# A minibinder at the edge of a repressor's β-sheet

The starting design is a 65-residue minibinder set against the C-terminal region of the lactose phosphotransferase system repressor from Eubacteriales.

Target sequence: MGKVEERQAKILEILSEKGRCEVTAIAEHCQVSLVTVRKDLTELEERGLLRREQGHAILNDDSDMRRRLAVNHSTKLQLAKAAASLVADGDTVMIESGSCCILLADELSRTKQNVTIITNSTFMAEYIGKRPNVHLVLLGGDYQADSQSVVGPVTKLTAQAFHVKRFFAGTDGYRPGSGFTGDNHLRVETLKNMADNAEEIVIITESAKFARQGIVSLCSLDEVQYLITDSGLPDDVLDDLVDHGIHIIKATI

Starting binder sequence: MFKVIFLLNNLGITIEISPLKEPAEEGKIYKVEVSDGEESASIYVTKEEAKAAAKIIFRLLRELQ

Every structure and every change in binding described here comes from computation, not from measurement.

The binder meets the target with a strand and a helix. Its first strand runs beside the target's last, with backbone hydrogen bonds joining binder Lys3, Ile5 and Leu7 to target Ile248 and Lys250. Along this seam, binder Val4 rests against target Ile248, and binder Phe6 against target Lys250.

The binder's helix covers the neighbouring surface. Its Phe58 lies among target Ser231, Leu233, Leu238 and Lys250. Its basic side chains face a row of aspartates: binder Lys51 pairs with target Asp243, binder Lys55 with target Asp239, and binder Arg59 and Arg62 with target Asp235.

## 1. V4L and R62Y

The first mutant combines V4L with R62Y, and the modelled interaction gets much weaker. In the starting design, binder Val4 touches target Ile248, while binder Arg62 forms a salt bridge to target Asp235 and a hydrogen bond to the backbone of target Leu233.

The mutant cannot be placed reliably on the target, so there are no new contacts to compare. Leucine may crowd the strand, or tyrosine may fail to replace the arginine's polar bonds, but the two effects cannot be separated. The starting design remains the running best.

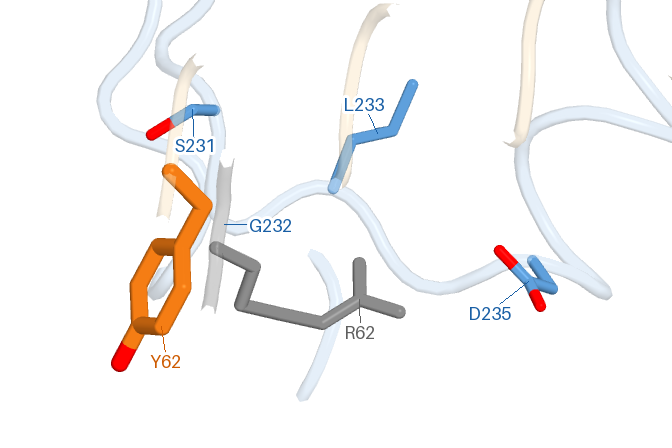
R62Y beside target Ser231, Gly232, Leu233 and Asp235, with the old side chain in gray, the new one in orange and target residues in blue. Dashes in these pictures mark polar contacts in a single prediction; the text goes by what most predictions agree on, which may be fewer bonds.

## 2. K3F

K3F, in the binder's first strand, is expected to hurt. Like the lysine, phenylalanine lies against target His247 and keeps the backbone bond to target Ile248. Binder Asn10 even gains contact with target Met1. These contacts do not explain the decline, and the lysine stays.

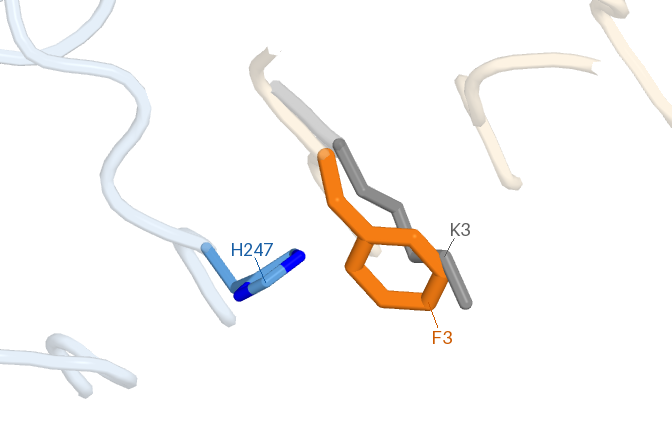
K3F next to target His247.

## 3. F58Y

With F58Y, the modelled interaction gets weaker. The ring on the binder's helix still meets target Ser231, Leu233, Leu238 and Lys250, and its new hydroxyl bonds to the backbone of target Asp230. A hydroxyl must shed water to enter a sheltered site, and the bond it makes here may not repay that cost. Phenylalanine is retained.

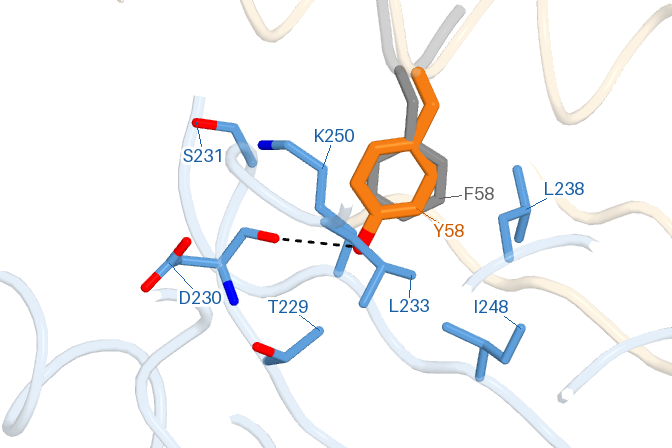
F58Y among target Asp230, Ser231, Leu233, Leu238, Ile248 and Lys250.

## 4. K51F

The helix substitution K51F is expected to hurt binding. Binder Lys51 leans on target Val242 and forms a salt bridge with target Asp243. Phenylalanine keeps the valine contact and reaches target Asp239, but gives up the bridge. An uncharged ring is probably a poorer partner for this acidic patch, and the mutant is set aside.

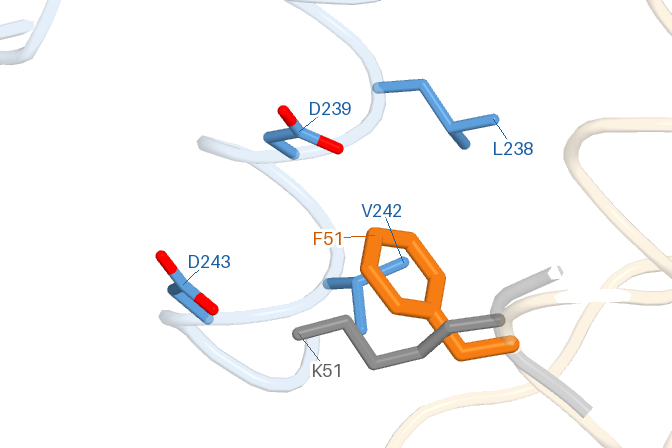
K51F facing target Leu238, Asp239, Val242 and Asp243.

## 5. R62F

R62F makes the modelled interaction much weaker. The ring settles against target Ser231 and Gly232, but it can reproduce neither the arginine's hydrogen bond to the backbone of target Leu233 nor its salt bridge to target Asp235. Elsewhere, binder Leu8 gains contact with target Thr252, and binder Phe2 parts from target Gly245.

Because this substitution comes alone, it singles out binder Arg62 as important, probably for its polar contacts taken together. The running best is unchanged.

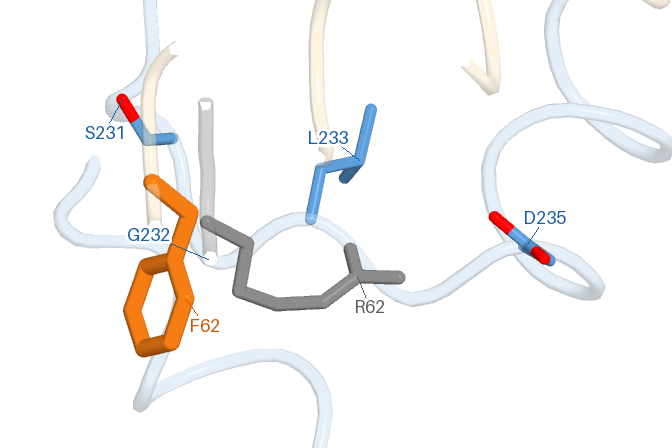
R62F alongside target Ser231, Gly232, Leu233 and Asp235.

## 6. L7K and A54S

Together, L7K and A54S are expected to hurt badly. Binder Leu7 sits against target Ala82 and Ile249 and pairs its backbone with target Lys250. Lysine loses these contacts and makes a backbone hydrogen bond to target Thr252 instead. Binder residue 54 only grazes target Leu238, whether alanine or serine.

Putting a charge at a nonpolar contact is the likelier cause, although the serine is not tested separately. Neither substitution is kept.

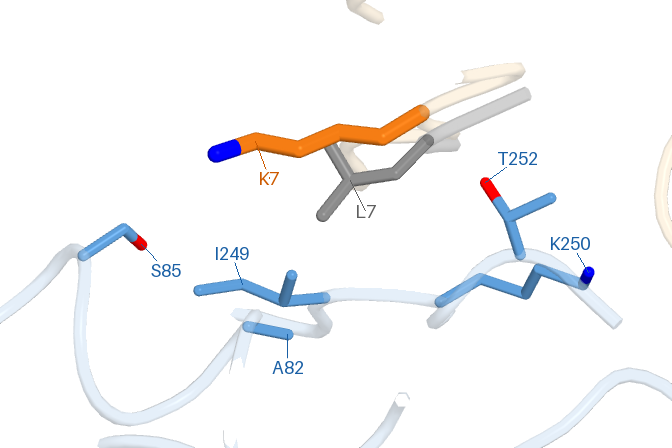
L7K near target Ala82, Ser85, Ile249, Lys250 and Thr252.

## 7. K47R

With K47R, the modelled interaction gets stronger. Binder Lys47 has no lasting contact with the target, whereas arginine just reaches target Val242 and Asp243. One helical turn away, binder Lys51 gains a salt bridge to target Asp239.

The arginine's own contact is light, so the benefit may come partly from how its neighbour settles on the acidic surface. This mutant becomes the running best.

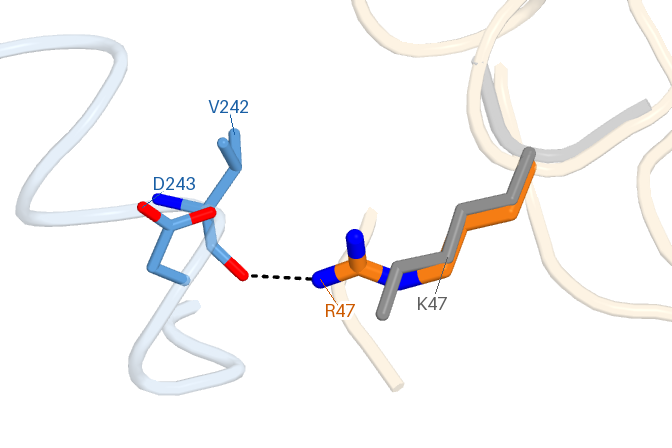
K47R close to target Val242 and Asp243.

## 8. F6G and F58Q

The mutant carrying F6G and F58Q has a much weaker modelled interaction. Glycine has no side chain to replace the contact between binder Phe6 and target Lys250. Binder Gln58 stays in the old ring's site, hydrogen bonding to target Lys250 and the backbone of target Leu233, but no longer touches target Ile248. Binder Leu7 also loses contact with target Ile249.

The new polar bonds apparently cannot make up for the lost aromatic surface, and glycine may loosen the strand. Each substitution's share is unknown, and both are dropped.

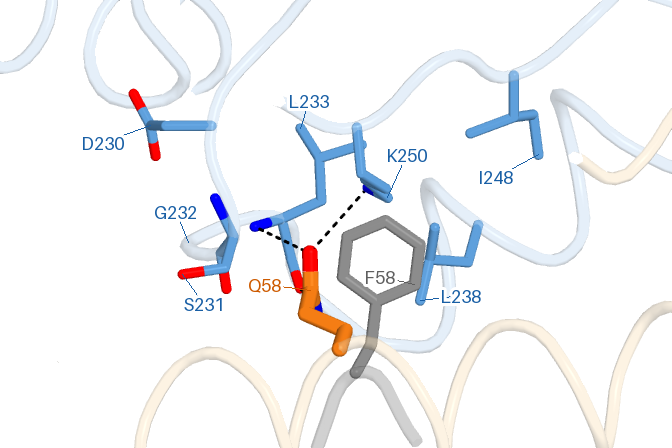
F58Q among target Ser231, Gly232, Leu233, Leu238, Ile248 and Lys250.

## 9. N9D and S35T

Pairing N9D with S35T is expected to help. In the loop after the first strand, binder Asp9 stays against target Thr252 and keeps the backbone hydrogen bond to it, though the asparagine's additional hydrogen bond is lost. Binder Leu7 gains contact with target Ala251. Binder residue 35, in the third strand, has no steady partner on the target before or after.

The contacts give no clear reason for the gain. Threonine generally suits β-strands and might steady the fold, but neither substitution can be credited alone. Both join K47R in the running best.

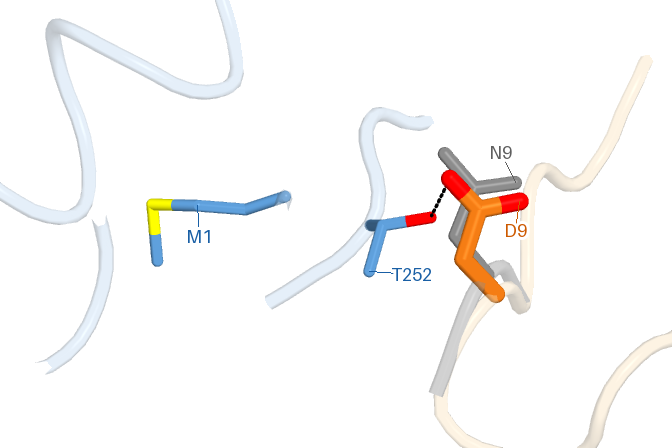
N9D with target Met1 and Thr252.

## 10. M1I and L8F

M1I and L8F leave the modelled interaction about as strong as before. The binder's first residue brushes target Gly245 and His247 in either form. Binder Leu8 only skims target Lys250 and Thr252, while phenylalanine makes fuller contact with that lysine. Binder Asn10 also reaches target Thr252, and binder Leu61 reaches target Ser231. The added contact brings no evident advantage, so the running best stands.

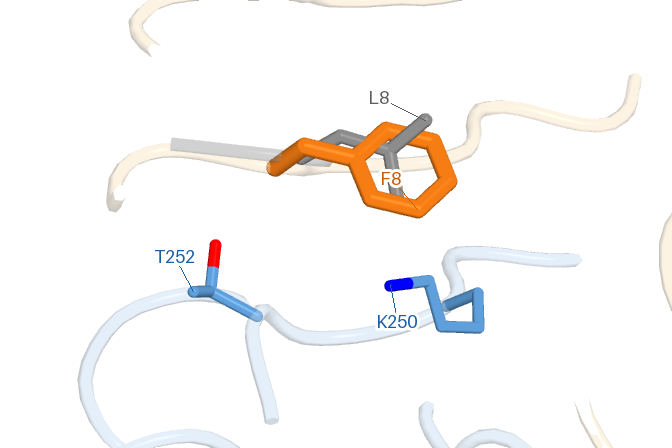
L8F beside target Lys250 and Thr252.

## 11. R59H

R59H is expected to make little difference. Histidine lies against target Asp235 and replaces the arginine's salt bridge with a hydrogen bond. Binder Arg62 also loses its bridge to that aspartate, while gaining a hydrogen bond to the backbone of target Ser231.

Hydrogen bonds seem able to stand in for ion pairs here, which suggests that the value of binder Arg62 goes beyond its salt bridge. The substitution is not adopted.

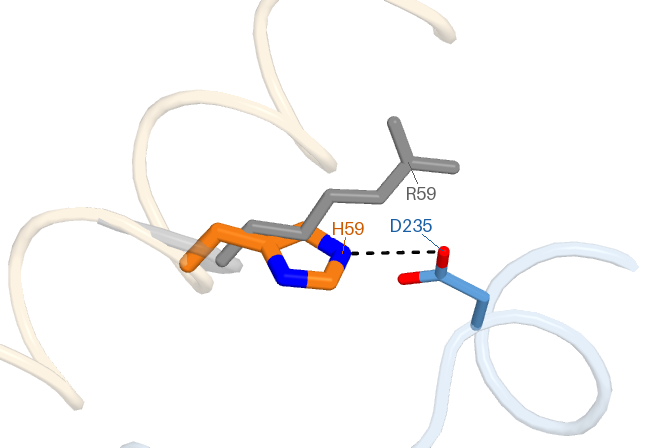
R59H opposite target Asp235.

## 12. V4M and R47M

When V4M and R47M are made together, the modelled interaction gets much weaker. Binder Met4 touches target Ile248, as valine does. In the running best, binder Arg47 hydrogen bonds to the backbone of target Val242, and methionine makes no lasting contact in its place. Further along the seam, binder Leu7 leaves target Ala251, and binder Asp9 loses its backbone bond to target Thr252.

The missing arginine, a longer side chain disturbing the strand, or both could be responsible. The mutant is discarded.

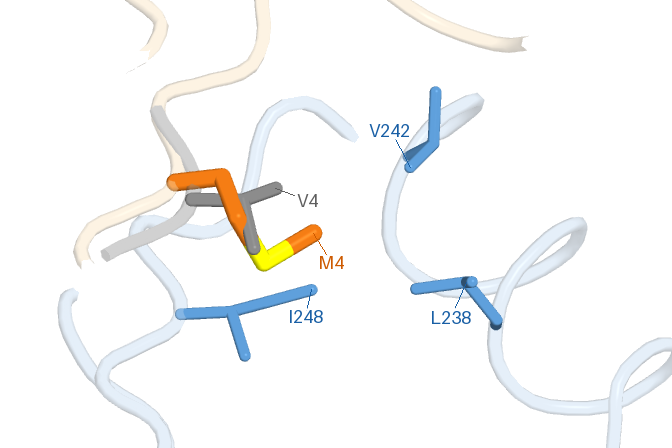
V4M near target Leu238, Val242 and Ile248.

## 13. M1S

After M1S, the modelled interaction is essentially unchanged. Binder Met1 has only glancing contact with target Gly245 and His247, and serine brushes just the glycine. A backbone hydrogen bond from binder Lys3 to target His247 disappears at no apparent cost. The binder's N-terminus seems peripheral, and the running best keeps its methionine.

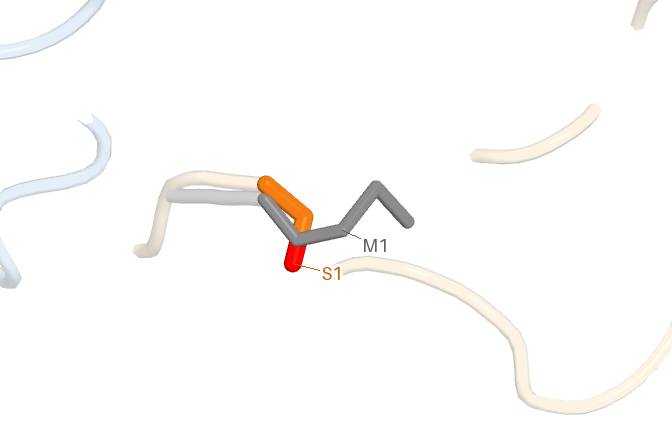
M1S, with no target residue near enough to be drawn.

## 14. F6S and K55R

The combination of F6S and K55R is expected to hurt greatly. Where binder Phe6 rests on target Lys250, serine makes only faint contact with target residues 249 to 251, and neighbouring binder Ile5 loses its backbone bonds to target Ile248 and Lys250. Binder Arg55 preserves the salt bridge to target Asp239 but shifts from target Leu238 toward target Asp235.

Both mutants that shrink binder Phe6 fare very poorly, suggesting that the ring supports the strand's fit, although each carries a second substitution. Neither change is carried forward.

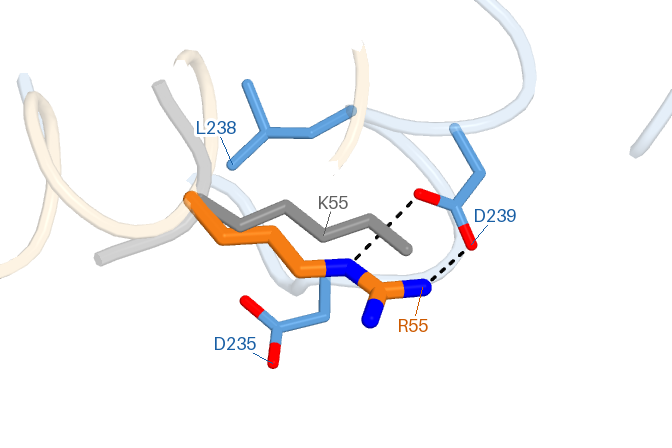
K55R facing target Asp235, Leu238 and Asp239.

## 15. I5L

I5L is expected neither to help nor to hurt appreciably. Leucine keeps the backbone pairing with target Ile248 and Lys250 and the side-chain contact with target Ile249. The bond from binder Lys3 to target His247 is again lost without evident penalty. Either aliphatic isomer appears to fit, and isoleucine stays.

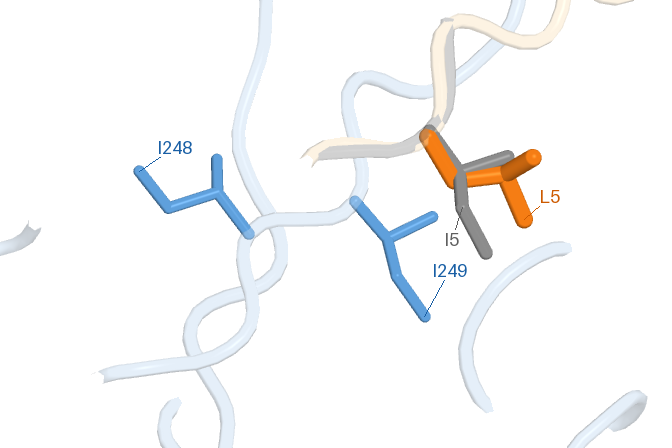
I5L against target Ile248 and Ile249.

## 16. L61Y and R62A

With L61Y and R62A, the modelled interaction becomes far weaker. Binder Tyr61 keeps the leucine's contact with target Lys250 and extends to target Ile253. Binder Ala62, however, is too short to retain the arginine's contacts with target Ser231, Gly232, Leu233 and Asp235.

Given the result of R62F, losing the arginine is the likelier cause, though the tyrosine may contribute. The running best stays as it is.

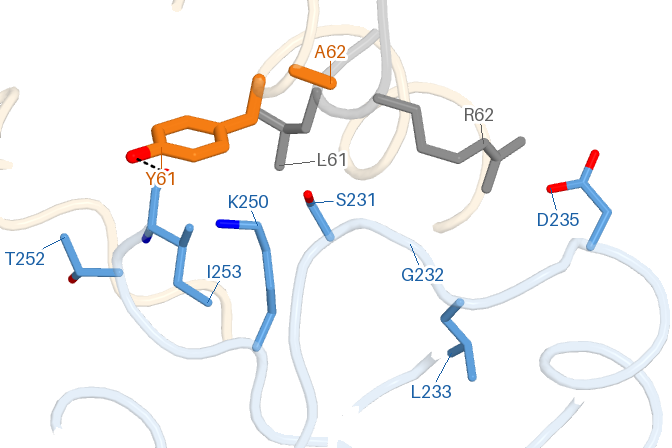
R62A and L61Y with target Ser231, Gly232, Leu233, Asp235, Lys250 and Ile253.

## The final design and what the target asks for

The best design overall is mutant 9, which carries N9D, S35T and K47R. Its modelled interaction is much stronger than that of the starting design, and its interface is predicted with confidence.

Final binder sequence: MFKVIFLLDNLGITIEISPLKEPAEEGKIYKVEVTDGEESASIYVTREEAKAAAKIIFRLLRELQ

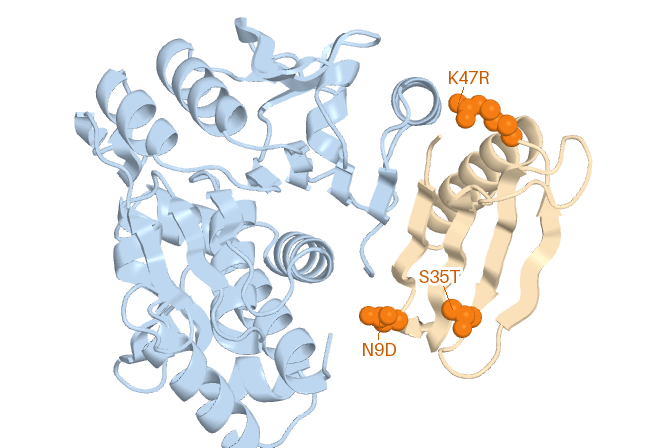
The whole final complex, with the target in pale blue, the binder in pale orange and the side chains changed by N9D, S35T and K47R as orange spheres.

The predictions favor a binder strand paired with the target's backbone from Ile248 to Thr252 and supported by nonpolar side chains. On the binder, that means isoleucine or leucine at position 5 and, judging from double mutants only, valine at 4, phenylalanine at 6 and leucine at 7. Very small residues at 6 and a charge at 7 are best avoided. Binder Asp9 and Thr35 are favored as a pair, while positions 1 and 8 tolerate the changes tried.

On the binder's helix, the predictions favor phenylalanine at 58, against target Leu233 and Leu238, with basic residues on either side. Binder Arg47, Lys51 and Lys55 face the target's acidic helix, and binder Arg62 bonds to the backbone of the loop before it. Binder position 59 accepts histidine as well as arginine. The changes to avoid are a hydroxyl on the ring at 58 and an aromatic ring in place of binder Lys51 or Arg62, since the new contacts they offer come with weaker predicted binding.